Nanobody mutants against the molybdopterin synthase sulfur carrier subunit

The target was the molybdopterin synthase sulfur carrier subunit from a Pseudomonadota bacterium.

Target sequence: MMGKVNVRFFANLKDLAGTDSLDFEIKDNMTVKEFVSKLLNELPALKAMMEQRRVFISINQEMAQNDDIIKDGDEIGLLPPFSGG

Starting nanobody binder, numbered sequentially along the chain: QVQLVESGGGSVQAGGSLRLSCAASGSALDFSAVGWFRQAPGKEREGVAALLIEYGITYYANSVKGRFTVSLDNAKNTVYLQMNSLKPEDTALYYCAAADKDSELGVEEEDFAYWGQGTQVTVSA

The two are predicted to dock like this:
Amino acid sequence: MMGKVNVRFFANLKDLAGTDSLDFEIKDNMTVKEFVSKLLNELPALKAMMEQRRVFISINQEMAQNDDIIKDGDEIGLLPPFSGG
Amino acid sequence: QVQLVESGGGSVQAGGSLRLSCAASGSALDFSAVGWFRQAPGKEREGVAALLIEYGITYYANSVKGRFTVSLDNAKNTVYLQMNSLKPEDTALYYCAAADKDSELGVEEEDFAYWGQGTQVTVSA
């Protein structure tokens, strides 16, 4: 068994993903960049939106960079570029 | 008008701790993000820490991760930066900043509309 993370979608991203959260299988030494690419292949509505607007990624409620490594048991947040309002 | 006033700066020996405060006052104190920036002599101002308020998501520059903690006390309209394990390289003028409710989220200098005057932190070897 590879590792697993819980992916959490914030704000309007919940509607595009069809869920508030999901579990996602990861490999050892998976970067944020690789994770996002694999996740979006499974979520076409979200992929289409992210082609037009950036989305921020968090690991355990801390903003992450593309080269950061995702670990088994992490909570990964996807955040839209706008706050509410 | 929104005003941000920093306090808590000072001089400390390496390994020490300081807690910066940033009191927000004025009308319509409804921010999407708050954060801390710093400028060392002869350097560009750089982001240190931020809090994306609606999401409860924090940002830290790599140089301060594990040592600094940003937080917000909504009841007091005050932003804090707890700085532990201070190093001489942390010596700088520290600025508090806040972003408008409707602004695009980010942690870069351009994403923040309101700025304090800065408070000096000096860390001696």
């Amino acid at each position: 068994m590879m590792g697993k993370v819980n992916v959490r979608f914030f704000a309007n991203l919940k509607d595009l993903a069809g869920t508030d959260s999901l579990d996602f299988e990861i490999k050892d030494n998976m970067t944020v960049k690789e994770f996002v690419s694999k996740l979006l292949n499974e979520l076409p509505a979200l992929k289409a939106m992210m082609e037009q607007r950036r989305v921020f990624i968090s690991i355990n409620q801390e903003m992450a960079q593309n080269d950061d490594i995702i670990k088994d048991g992490d909570e990964i947040g996807l955040l839209p570029p706008f706050s509410g309002g | 008008q929104v005003q941000l006033v920093e306090s808590g700066g000072g001089s400390v020996q390496a390994g020490g701790s300081l807690r910066l405060s940033c009191a927000a006052s004025g009308s319509a104190l409804d921010f999407s993000a708050v954060g801390w920036f710093r400028q060392a002599p002869g350097k560009e101002r750089e982001g240190v820490a931020a809090l994306l308020i609606e999401y409860g998501i924090t940002y830290y520059a790599n140089s301060v991760k594990g040592r600094f903690t940003v937080s917000l006390d909504n009841a007091k309209n005050t932003v804090y930066l707890q700085m532990n394990s201070l190093k001489p390289e942390d010596t700088a003028l520290y600025y508090c900043a806040a972003a408008d409710k409707d602004s695009e989220l980010g942690v870069e200098e351009e994403d923040f509309a309101y700025w304090g005057q800065g408070t000096q932190v000096t860390v001696s070897a």

Every structure and binding outcome described here was predicted by computation rather than measured.

Mutant 1. With E104R and G106A engineered into CDR3, the target was predicted to find the binder a far looser partner. Binder E104 had formed a salt bridge with target R54 and rested against target P81 and F82, while binder G106 grazed target R54 and F56. The mutant could not be placed reliably. Facing one arginine with another may have caused repulsion, but the added methyl at 106 could also have contributed. The starting design remained the incumbent.

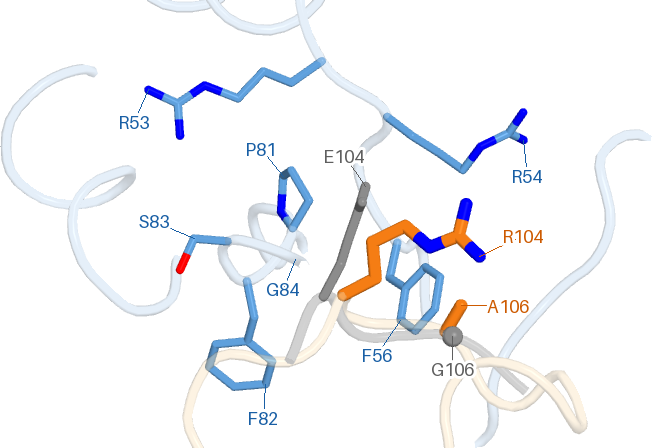
E104R and G106A near target R54, F56, P81 and F82, with old side chains gray, new ones orange and target residues blue. Only one of the repeated predictions is pictured each time, with dashes for its possible hydrogen bonds; the text goes by what most predictions agree on, which may be fewer bonds.

Mutant 2. S32R in CDR1 and T58F in CDR2 were evaluated together, and the computed call was favorable. Binder S32 had only brushed target S83, whereas the longer R32 hydrogen-bonded to the backbone of target P81 and lay against F82. Binder F58 kept the backbone-to-backbone hydrogen bonds with target Q61 and M63, though it lost threonine's additional bond to Q61. Binder L105 traded target F82 for L79. The arginine's reach offered a plausible explanation, but neither change was tested alone. Both entered the new incumbent.

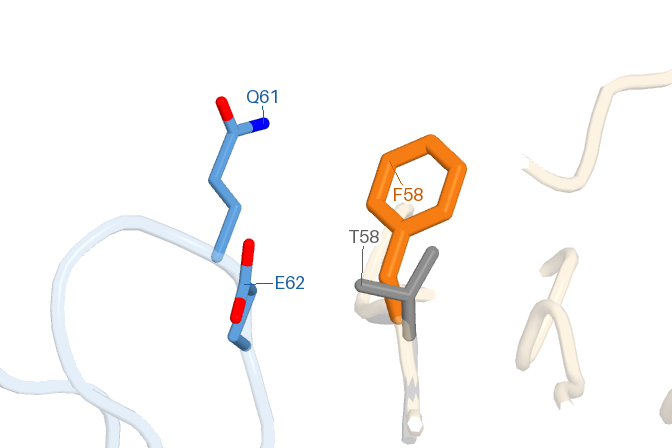
T58F beside target Q61 and E62.

Mutant 3. With F58Y, the binder's predicted affinity stayed about where it was. Tyrosine made the same backbone hydrogen bonds to target Q61 and M63 as phenylalanine. Since this position engaged the target through its main chain, an extra hydroxyl on the ring presumably had little to offer. The incumbent kept F58.

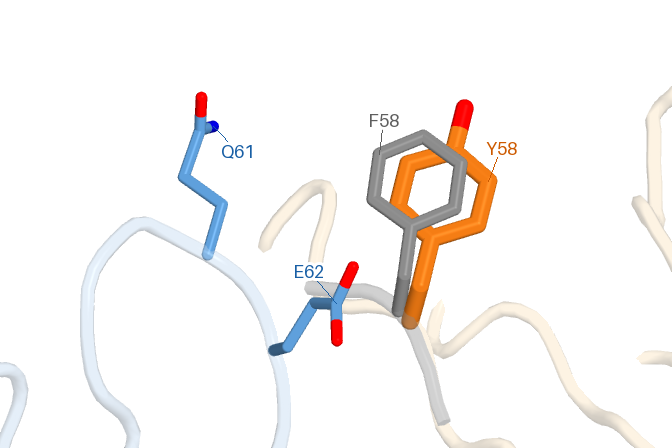
F58Y with target Q61 and E62.

Mutant 4. Versus the incumbent, the combination of R32F and E104V was predicted to bind far worse. Binder F32 still touched target F82 but had no side-chain donor for the P81 backbone. Binder V104 gave up glutamate's packing on target P81 and F82 and only skimmed R54. Next door, binder L105 lost its backbone hydrogen bond with target P81. Both changes seemed to loosen the hold on the same target loop, and neither was kept.

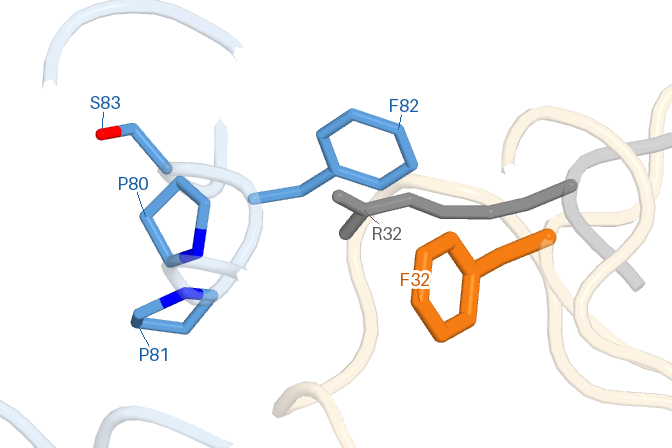
R32F next to target P80, P81, F82 and S83.

Mutant 5. After E54N and Y55I in CDR2, the modelled binder held the target much more loosely than the incumbent did. Binder E54 had been in marginal contact with target S83, and N54 had no lasting contact. Binder Y55 had covered target F10 and L79, but the shorter, branched I55 reached only L79. Binder R32 also lost its bond to target P81, and binder L105 left target L79. A new salt bridge from binder K65 to target D68 apparently did not compensate. The pair was dropped.

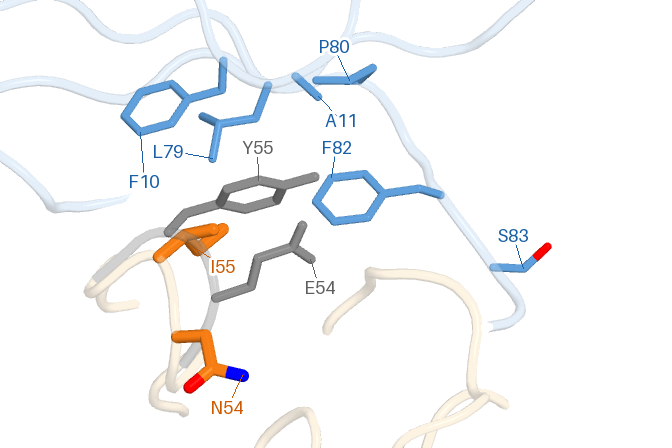
Y55I and E54N with target F10, L79, F82 and S83.

Mutant 6. With I57Y and F58Y, the binder was expected to bind far less tightly. Binder I57 had nestled among target S58, Q61, E62, M63 and L79, next to the backbone bonds made by binder F58. No dependable arrangement of the mutant complex emerged. Because F58Y alone had been neutral, suspicion fell on I57Y, whose ring was probably too large for that enclosed site. The incumbent stood.

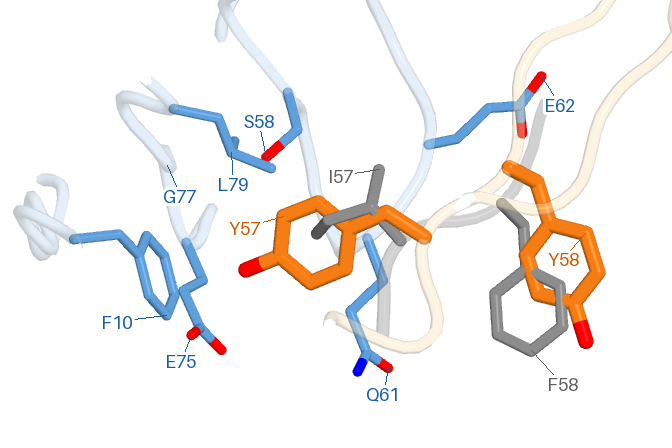
I57Y and F58Y among target F10, S58, Q61, E62 and L79.

Mutant 7. With R32N and V107A built in, the target was predicted to find the binder a much weaker partner. Binder N32 retained neither the hydrogen bond to target P81 nor the contact with F82, and in CDR3, A107 lost valine's light touch on target M63. Binder E104 also came away from target F82, and binder L105 no longer packed against target L79 or P81. Asparagine can donate hydrogen bonds but was probably too short here, although the effect of V107A could not be separated. Both were discarded.

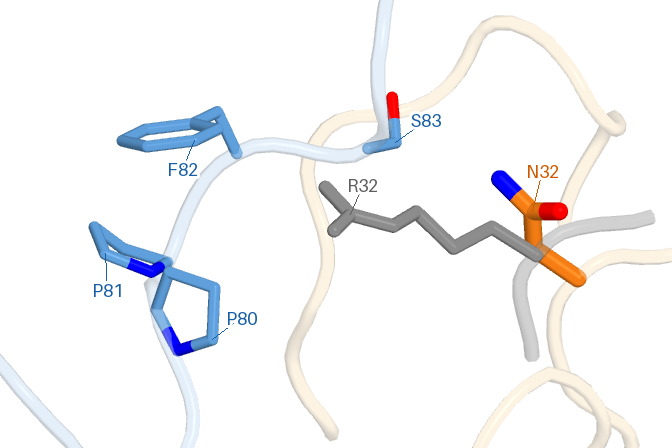
R32N alongside the target loop from P80 to S83.

Mutant 8. F58G and V107L were assessed as a pair, and the prediction was strongly unfavorable. In the incumbent, binder F58 paired its backbone with target Q61 and M63, and binder V107 just reached M63. The mutant's position on the target was uncertain. Glycine may have made the pairing segment too flexible, or leucine may have crowded M63. Neither change was carried forward.

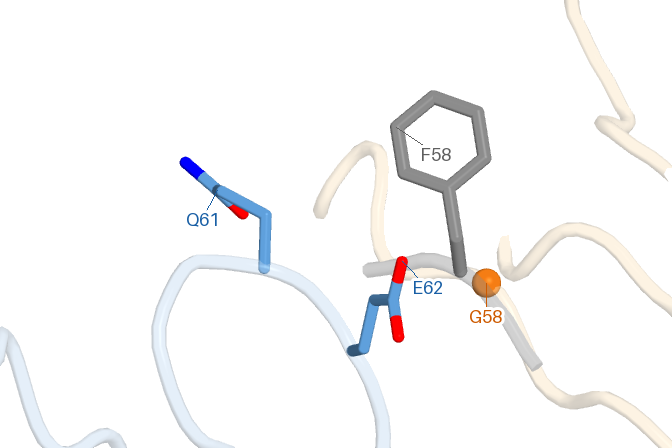
F58G near target Q61 and E62.

Mutant 9. With R32H alone, the predicted affinity fell. Histidine preserved the contact with target F82 but not the hydrogen bond to the P81 backbone, and binder L105 slipped off target L79. This single change suggested that touching F82 was not enough, and that arginine's long, flexible reach to the backbone mattered. R32 stayed.

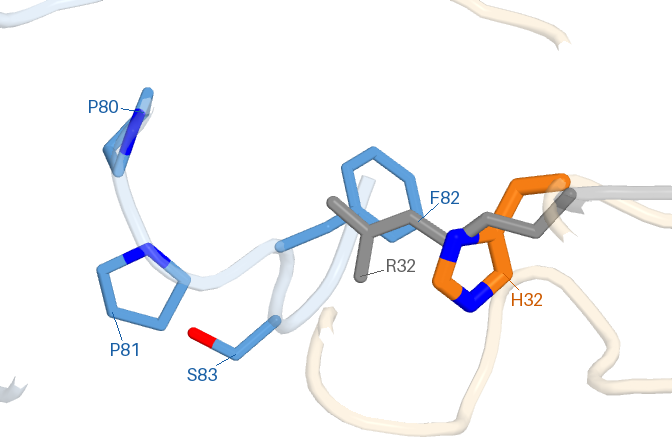
R32H with target P80, P81, F82 and S83.

Mutant 10. Compared with the incumbent, L52F with I57L in CDR2 bound worse in the prediction. Binder F52 leaned on target M63, as leucine had. Binder L57 kept target Q61, E62 and M63 but lost S58 and L79, and binder L105 also lost target L79. Leucine matches isoleucine in size but branches farther from the backbone, so shape may have counted at 57, though F52 might have shared the blame. The incumbent was unchanged.

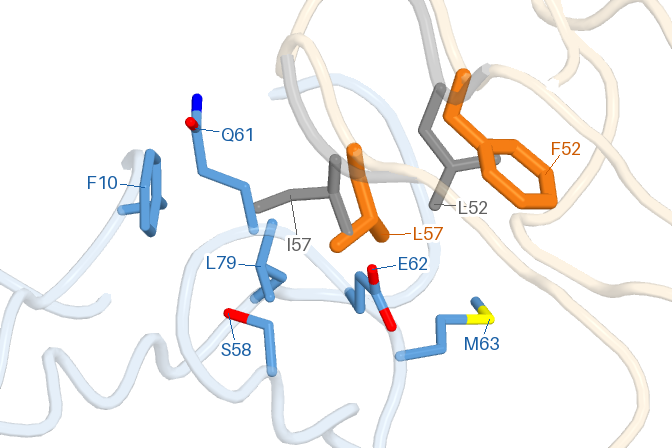
I57L and L52F among target S58, Q61, E62, M63 and L79.

Mutant 11. After R32Y and Y55R, the binder's computed hold on the target was far looser than the incumbent's. The changes replaced the binder arginine that bonded to target P81 and the binder tyrosine that covered target F10 and L79. No trustworthy binding geometry was found. A rigid ring at 32 and a positive charge beside that nonpolar patch were both possible causes. Neither was retained.

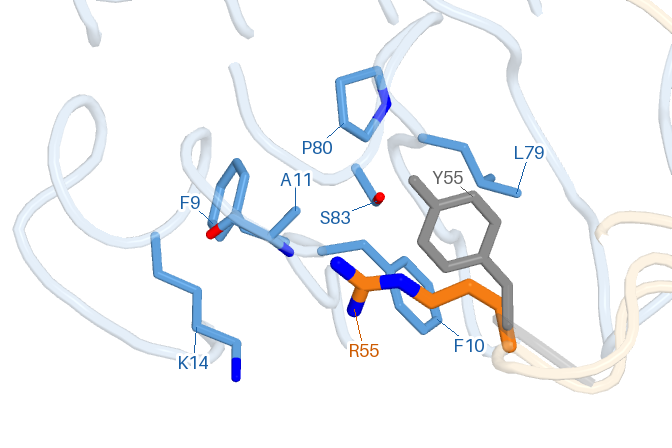
Y55R, laid onto the earlier design's pose, near target F10, K14 and L79.

Mutant 12. With Y55T and F58V, the binder was expected to bind much less tightly. The model did not settle on a position for it, so the fate of the old contacts was unknown. Threonine at binder 55 was probably too short to span target F10 and L79 as tyrosine had. The role of V58 was unclear, since the similarly shaped threonine had supported backbone pairing with target Q61 and M63 in the starting design. The pair was set aside.

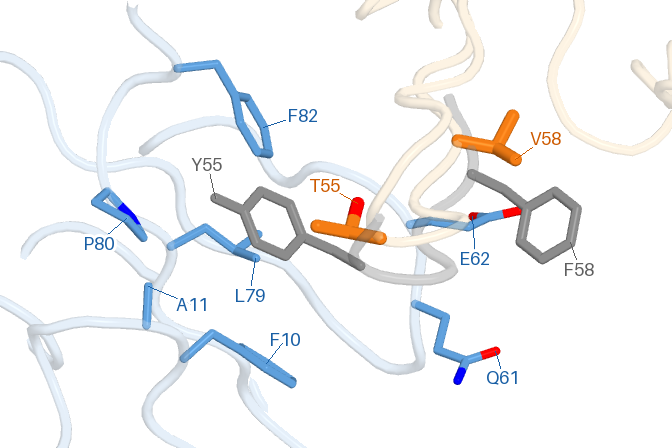
Y55T and F58V with target F10, Q61, E62 and L79.

Mutant 13. With I57V introduced, the target was predicted to find the binder a tighter partner. Valine kept isoleucine's contacts with target S58, Q61, E62, M63 and L79. Binder Y55 gained a hydrogen bond to the backbone of target P80, and the backbone of binder G56 gained one to target Q61, although binder L105 lost target L79. Removing one carbon while keeping the branch near the backbone may have let CDR2 sit closer. This mutant became the incumbent.

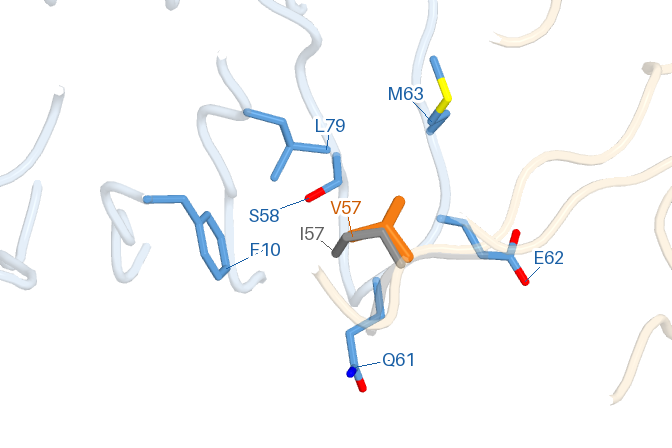
I57V surrounded by target S58, Q61, E62, M63 and L79.

Mutant 14. A33V in CDR1 and Y55E in CDR2 were evaluated together, and the predicted effect was favorable. Neither alanine nor valine at binder 33 had a persistent target contact. Binder E55 lost tyrosine's bond to target P80 but still packed against F10 and L79, presumably through its methylene groups. Binder R32 now bonded to the P80 backbone as well, and both R32 and binder K101 rested on target S83. The benefit may thus have been indirect, and could not be assigned to either change. Both joined the incumbent.

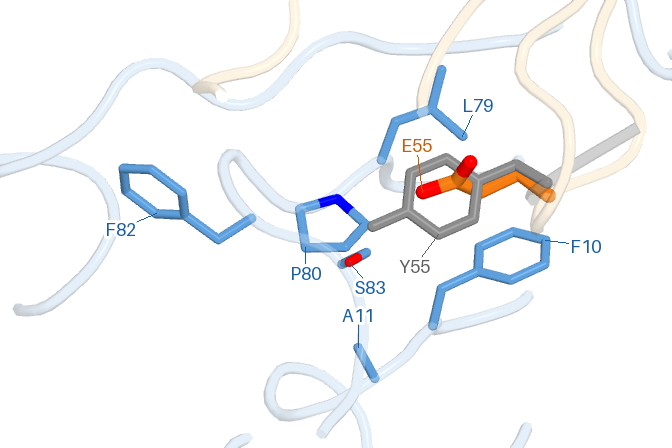
Y55E beside target F10, L79 and P80.

Mutant 15. With E104Y, the modelled affinity dropped sharply. Tyrosine packed on target P81 and F82 just as glutamate had, and the only contact lost was between binder K101 and target S83. The contacts did not explain so large a drop. Removing a negative charge near target R53 and R54 might have mattered, which would also fit mutants 1 and 4. E104 was kept.

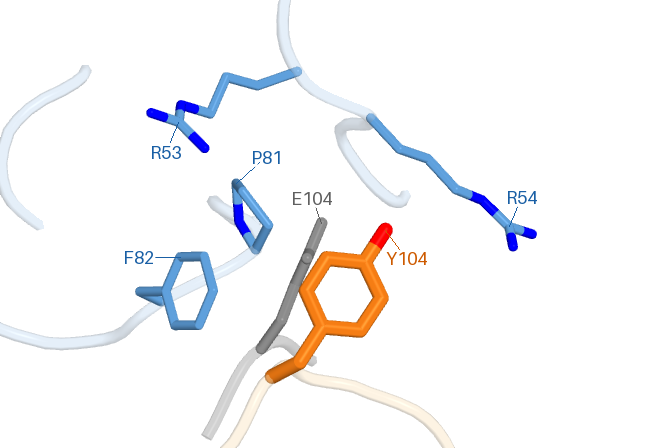
E104Y near target R53, R54, P81 and F82.

Mutant 16. Against the incumbent, R32W was predicted to bind far worse. Binder R32 had hydrogen-bonded to the backbones of target P80 and P81 while lying along F82 and S83. With tryptophan, the complex could not be modelled with confidence. A bulky, rigid indole with a single donor probably could not stand in for a flexible chain with several. The change was rejected.

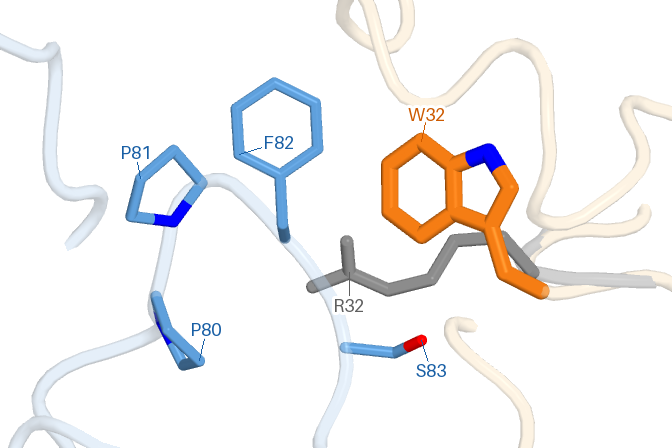
R32W, laid onto the earlier design's pose, with target P80, P81, F82 and S83.

The best design overall was mutant 14, carrying S32R, A33V, Y55E, I57V and T58F. It was predicted to bind far better than the starting nanobody, with a confidently modelled interface.

Final sequence: QVQLVESGGGSVQAGGSLRLSCAASGSALDFRVVGWFRQAPGKEREGVAALLIEEGVFYYANSVKGRFTVSLDNAKNTVYLQMNSLKPEDTALYYCAAADKDSELGVEEEDFAYWGQGTQVTVSA

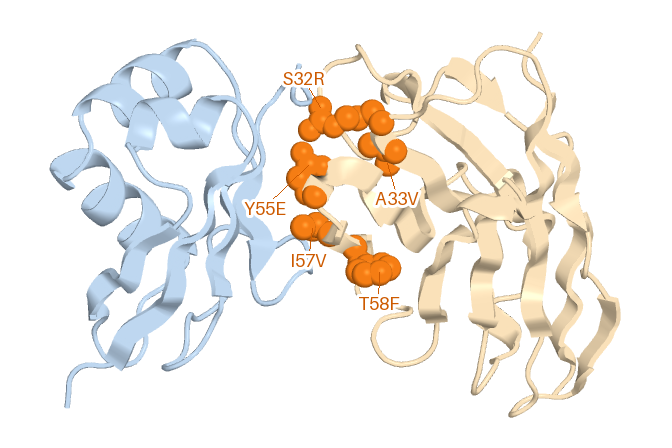
The whole final complex, with the target pale blue, the binder pale orange and the side chains that differ from the start as orange spheres.

Along the target's P80 to G84 loop, the predictions favored arginine at binder 32, long enough to bond to the backbone and lie against F82 and S83. Histidine and tryptophan were each worse there, and no pair that replaced the arginine helped. They also favored glutamate at binder 104, against target P81 and F82 and near R54. Tyrosine there was much worse, as were pairs containing arginine or valine. Binder L105 supplied nonpolar packing on target F56, L79 and P81 and a backbone bond to P81, while binder E54 bonded to target G84 and binder K101 touched S83.

Around target Q61 to M63, the predictions favored a small, beta-branched residue at binder 57, with valine ahead of isoleucine, and disfavored pairs containing leucine or tyrosine there. Binder G56 and F58 contributed backbone hydrogen bonds, with tyrosine serving equally well at 58, and binder L52, Y59 and V107 packed around target M63. Binder 55 appeared to need a side chain spanning target F10 and L79, as glutamate and tyrosine did, while pairs with isoleucine, threonine or arginine there fared poorly. Overall, the predictions favored reaching the target's exposed backbone and preserving backbone pairing, while avoiding rings at 32 and 57 and the loss of the acid at 104.